Engineering a minibinder against the transcriptional regulator AcuR

The target was the transcriptional regulator AcuR, represented by this sequence: MVMHTRSTEDFRERLLEAGVALFAETGYHGTGIKDIVERARVPKGSFYNYFESKEAFGAAILHHYAQEQAAEWKRYSLEAASSDPLLALRGIYERIVADYEDCEDRCGCLIGNFAGEIAQSSDLCRVAARSTVAEWRIGCTHYLRRGQEYGSVRRDLSADAMADLFWNAWEGSLLRMKLDDSVEPLKACVHSMFNLFFKSPQQRSSPV

The starting minibinder had this sequence: DDEDASLRTDMEFQRLMDKYSEKLGELIDIASSSSDDDDKKKKRKFIDKSLKELDDIIEEIKKLLR

Co-folded model of the target and the binder:
Amino acid sequence: MVMHTRSTEDFRERLLEAGVALFAETGYHGTGIKDIVERARVPKGSFYNYFESKEAFGAAILHHYAQEQAAEWKRYSLEAASSDPLLALRGIYERIVADYEDCEDRCGCLIGNFAGEIAQSSDLCRVAARSTVAEWRIGCTHYLRRGQEYGSVRRDLSADAMADLFWNAWEGSLLRMKLDDSVEPLKACVHSMFNLFFKSPQQRSSPV
Amino acid sequence: DDEDASLRTDMEFQRLMDKYSEKLGELIDIASSSSDDDDKKKKRKFIDKSLKELDDIIEEIKKLLR
């Protein structure tokens, strides 16, 4: 029996998984198609059967990465469930930090890395990254709006504006994690955002 | 009633997020595939239309979350 009965689905997915790993390790420009094919253990000709170019593959990698992150997000959200949406969101990010703490290779966010590397020179990669970021930011907006309804999240700023600022702070902390080779920037970001920035003021109409 | 409305909002939010993810996947699959010059013009039109649809879904979600 020849080993070709399930090759199409297996090969494309293996290429995508290899690409996520290699782009996280050596970057877009530092990774050749040969490296991807070798890592994925697929025939060299198979690459161009699925992807028009390395650029097109880069866009597919960003989407594949986003799908993996969405699955992890769902798992975290079930594990960190809370009646207080702010604590639920915090629990999700605490679990993300714990996974980075256990990770030997702290590569940061693939989306953020692509923004710094090729998004300005590739319309397709820019579109994929921008659309994925929009998806992640609106997910955070949902939690923050629920937190405003619950009373744990400040109401003087819109949930969308806070989610936008949080995305910027979180991506900056991922960059610093890479520079420091430490999750401490992530922990500091979680502390600053969830203990201070997001939190509803405890002040009421106090007599003082 | 407020609990039911909140559940319906969360269900609609998830429905719109799933729709967004599916549309983005379709866009990337088509844009990533091999094509000749005539197909490239069709792909560009498809990409532009798909981007508008993605933006519309995000705006619908923002309205839902207001």

All structures and effects on binding came from computation, not from measurement.

The first design made the replacement S34N in the binder and was predicted to be neutral relative to the starting sequence, which remained the reference, the best design so far. Ser34, in the loop between the binder's two helices, only grazed target Tyr48, Phe51 and Glu52. Asn34 formed a hydrogen bond to the Tyr48 backbone, but this may merely have replaced a bond to water.

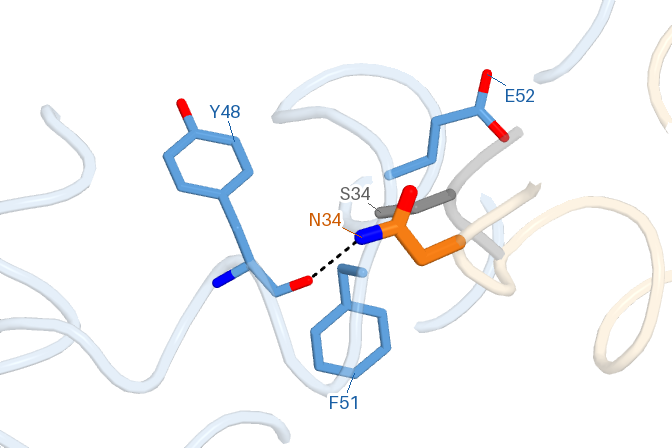
S34N beside target Tyr48, Phe51 and Glu52, with the old side chain in gray, the new one in orange and target residues in blue. In every panel, a dashed line is a polar contact in that particular model; some don't hold up in repeat predictions, and the text doesn't count them.

Replacement F13Y, in the first helix, made the modelled interaction weaker. Phe13 had rested against target His142. Tyr13 could not be placed reliably, so the contacts offered no explanation, although the added hydroxyl may have been hard to accommodate.

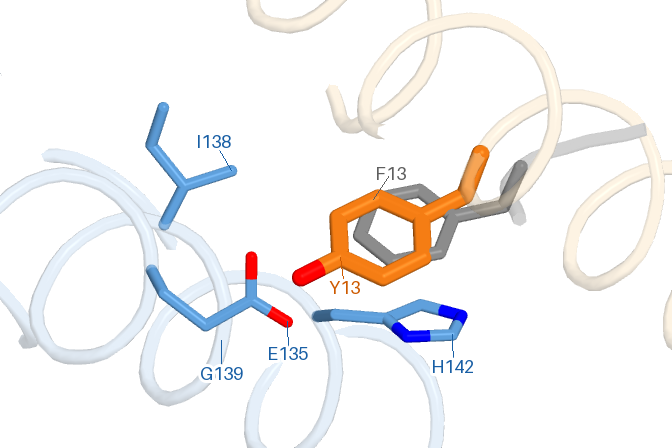
F13Y with target Glu135, Ile138, Gly139 and His142.

At the same position, F13L was predicted to be strongly deleterious. Again, no dependable structure emerged. A branched leucine lacks the flat face that Phe13 could offer target His142, and the two results together suggested a preference for an unsubstituted aromatic ring.

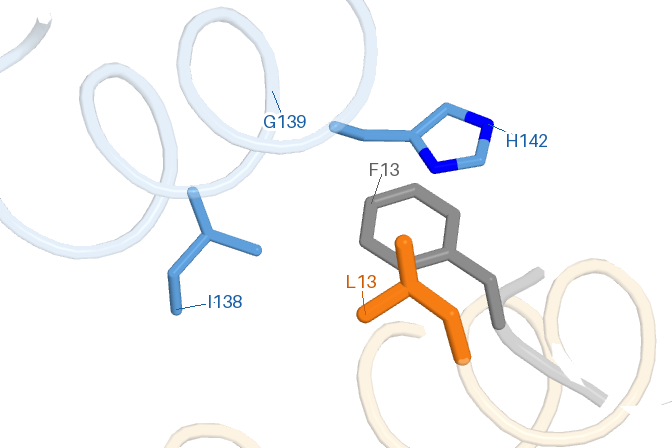
F13L with target Ile138, Gly139 and His142.

The loop replacement S34P was predicted to be beneficial, and this design became the reference. Where serine had made only glancing contact, Pro34 packed against target Asn49, Tyr50 and Phe51, although binder Ile58 lost contact with target Ala134. Proline supplies a nonpolar ring and restricts the backbone, and either property could have helped seat the binder's loop against the target's.

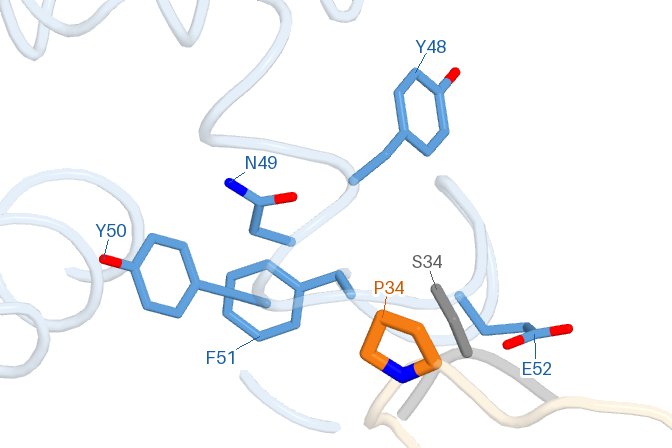
S34P alongside the target segment from Tyr48 to Glu52.

With I28N, in the first helix, the modelled interaction got weaker. Ile28 had lain against target Ala60, His63 and Ala128. Asn28 touched His63 and formed a hydrogen bond to it but left both alanines. Several contacts shifted elsewhere, including the loss of a salt bridge between binder Asp29 and target Arg12. A polar amide was probably a poor substitute for hydrocarbon over the alanine methyl groups.

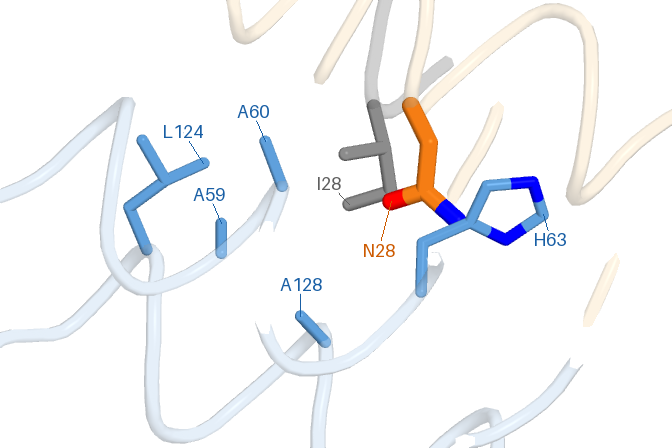
I28N among target Ala59, Ala60, His63, Leu124 and Ala128.

Near the end of the second helix, L65F was predicted to be neutral. Like leucine, Phe65 contacted target Ile138, Thr141, His142 and Arg145, although its backbone no longer formed a hydrogen bond to Arg145. The site appeared to accept a larger hydrophobic group without rewarding it, and Leu65 was retained.

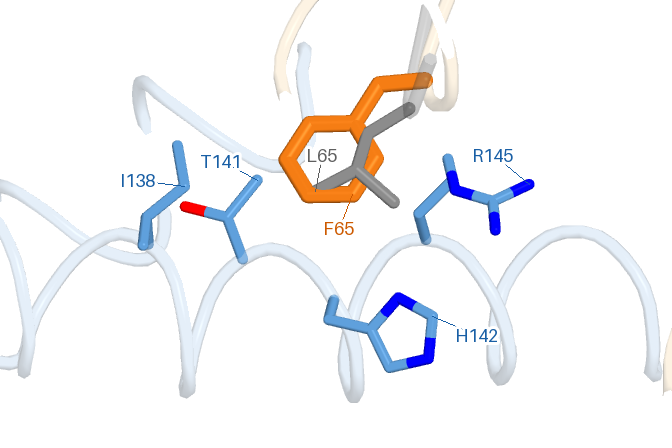
L65F with target Ile138, Thr141, His142 and Arg145.

The design carrying Y20T, midway along the first helix, had a much weaker modelled interaction. Tyr20 had packed against target Ser131 and Glu135 and made a hydrogen bond to the Ser131 backbone. The placement of Thr20 was uncertain, but threonine was probably too short to reproduce those contacts, and it is also less favorable in a helix.

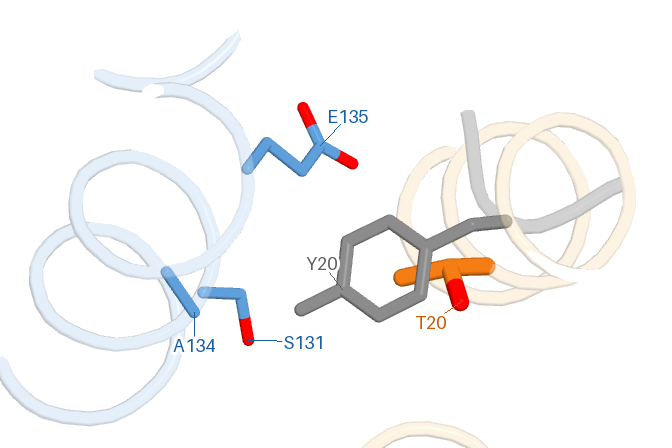
Y20T with target Ser131, Ala134 and Glu135.

Replacement S32Y, near the end of that helix, was predicted to be strongly deleterious. Ser32 had sat against target Ala56, close enough to the target for a hydrogen bond between its backbone and that of Glu52. No reliable arrangement was obtained for Tyr32. A bulky ring may simply not have fitted where the chains approached so closely.

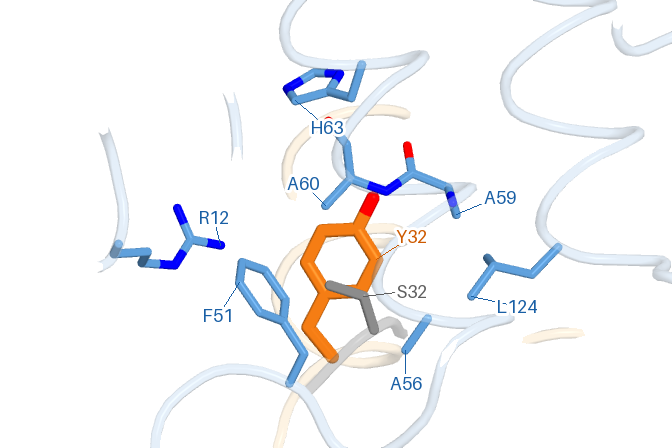
S32Y with nearby target residues, including Arg12, Phe51, Ala56 and Ala60.

Introducing L24E into the first helix weakened the modelled interaction. Glu24 preserved leucine's contacts with target His63 and Ser131 but brought a negative charge close to target Glu135. Repulsion, together with the cost of partly burying a carboxylate, plausibly outweighed the contacts gained elsewhere.

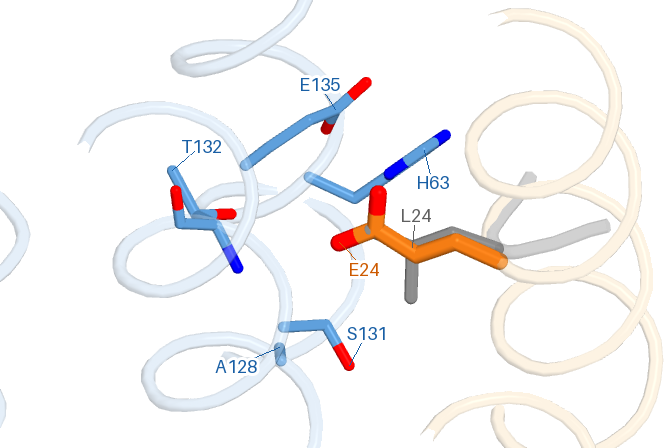
L24E among target His63, Ala128, Ser131, Thr132 and Glu135.

Another replacement in the second helix, L65M, left the modelled interaction essentially unchanged. Met65 kept the packing against target Ile138, Thr141 and His142 and the backbone hydrogen bond to Arg145, but no longer packed against that arginine. Leucine, phenylalanine and methionine thus seemed interchangeable here, and the reference kept leucine.

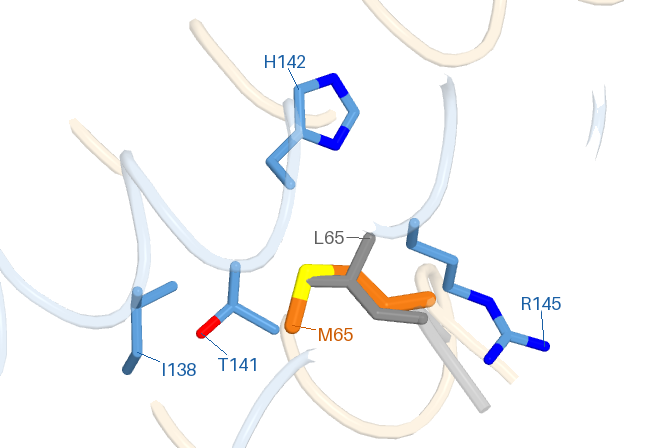
L65M with target Ile138, Thr141, His142 and Arg145.

One helical turn away, K62H was predicted to be neutral and was not carried forward. Lys62 had leaned on target Ile138, whereas His62 only brushed target Asp160. Meanwhile, binder Phe13 gained contact with Ile138 as binder Met17 lost it. With several binder residues covering Ile138, the lysine's share may have been dispensable.

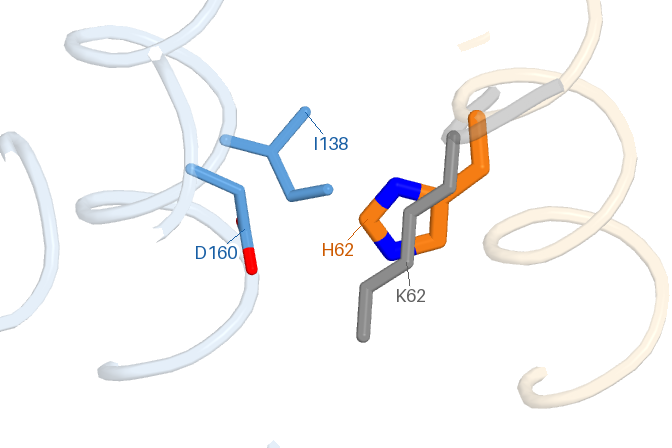
K62H with target Ile138 and Asp160.

The double replacement S6E/S32T, at opposite ends of the first helix, was predicted to be beneficial, and both changes joined Pro34 in the reference. Glu6, like Ser6, scarcely reached target Glu149. Thr32 kept the backbone hydrogen bond to target Glu52 and the contact with Ala56, and extended to target Ala60, which binder Ile28 now left. Binder Ile58 also regained target Ala134. An extra methyl group may have filled a space too small for tyrosine, but neither replacement was tested alone, so neither could be given the credit.

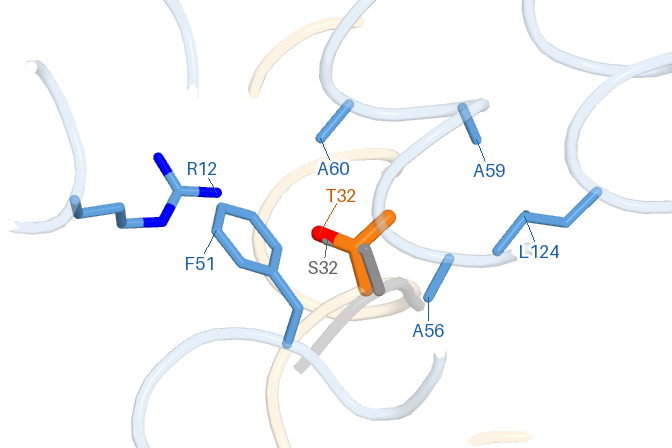
S32T with nearby target residues, including Phe51, Ala56, Ala59 and Ala60.

In the middle of the first helix, S21K was predicted to be neutral. Ser21 had formed a hydrogen bond to target Glu135, and Lys21 lay against that glutamate without forming a salt bridge. Elsewhere, binder Lys62 gained a salt bridge to target Asp160, while binder Tyr20 lost its packing against target Ser131. These exchanges apparently balanced, and Ser21 stayed.

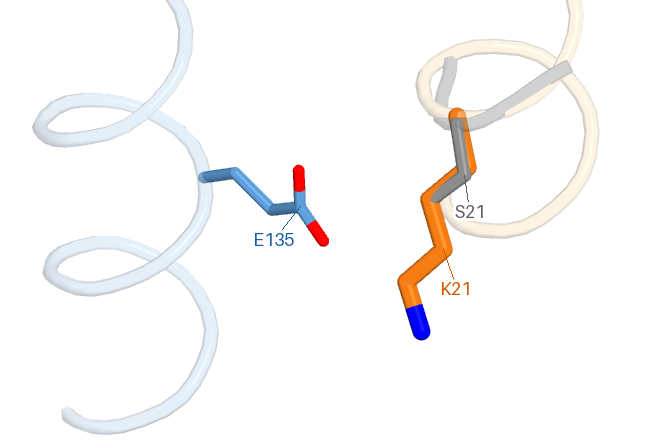
S21K beside target Glu135.

The neighboring replacement Y20E was predicted to be deleterious. Glu20 lost tyrosine's contacts with target Ser131 and placed its carboxylate against the similarly charged target Glu135. The hydrogen bond from binder Ser21 to Glu135 also disappeared. Repulsion probably contributed, as with L24E, but uncharged threonine had also fared badly, suggesting that the tyrosine itself mattered.

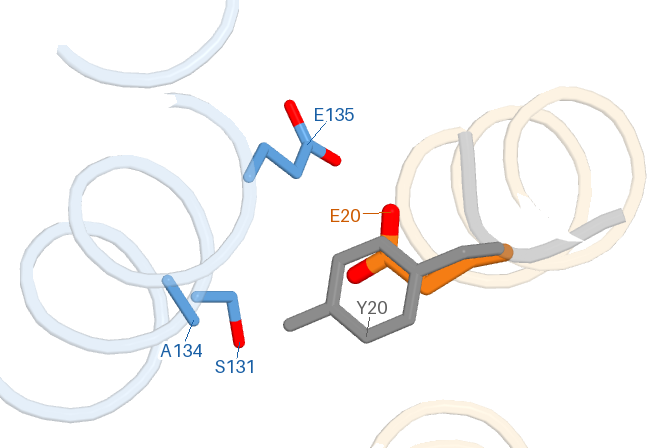
Y20E with target Ser131, Ala134 and Glu135.

With L51E, in the second helix, the modelled interaction got stronger, and the replacement was kept. Leu51 had touched target Val127. Glu51 maintained that contact, packed against target Arg130 and formed a salt bridge with it. Among other shifts, binder Asp55 also paired with Arg130, while binder Asp29 lost its bridge to target Arg12. Unlike the glutamates at positions 20 and 24, this one met an opposite charge, which likely explained the different outcome.

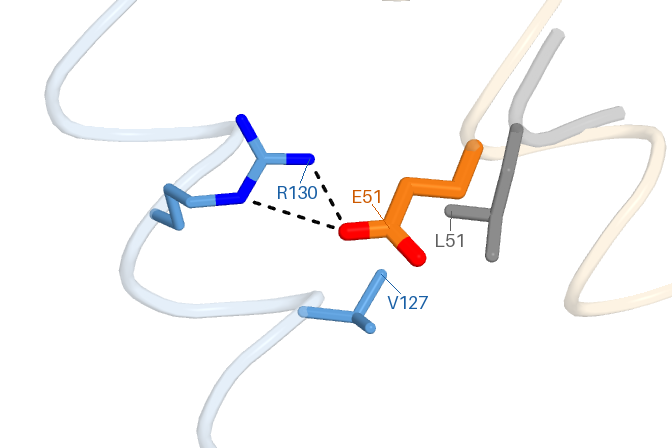
L51E with target Val127 and Arg130.

The best design overall carried S6E/S32T/S34P/L51E. Its interface was modelled with confidence, and its predicted interaction was much stronger than that of the starting binder. Its sequence was: DDEDAELRTDMEFQRLMDKYSEKLGELIDIATSPSDDDDKKKKRKFIDKSEKELDDIIEEIKKLLR

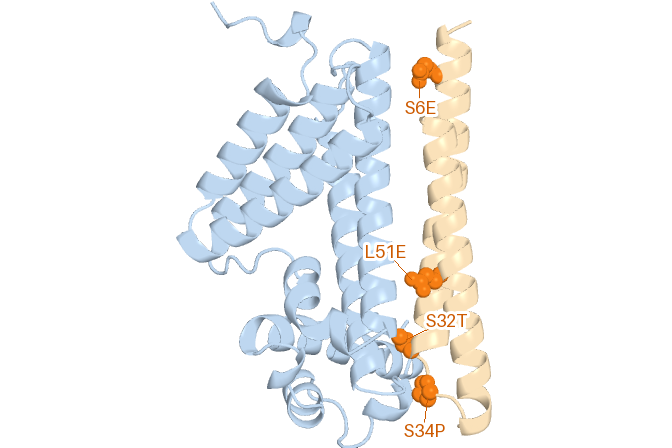
The final complex, with AcuR in pale blue, the binder in pale orange and the side chains of S6E/S32T/S34P/L51E as orange spheres.

Taken together, the predictions favored a first helix with aromatic and aliphatic side chains facing AcuR: Phe13 against target His142, Tyr20 against target Ser131 and Glu135, Leu24 against target Ser131, and Ile28 against target His63 and Ala128. They favored a small residue, serine or threonine, at binder position 32, where the backbones met, and proline at position 34 against the target loop. On the second helix, they favored glutamate at position 51, which joined Asp55 in pairing with target Arg130. Binder Glu6 formed a salt bridge with target Arg145 in the final model, although its separate contribution remained unknown.

Binder position 65 accepted each of the large hydrophobic residues tried, and positions 21 and 62 each tolerated one alternative. The predictions disfavored replacing Phe13 or Tyr20, putting a polar amide at position 28, crowding position 32 with a large ring, and placing negative charge near target Glu135.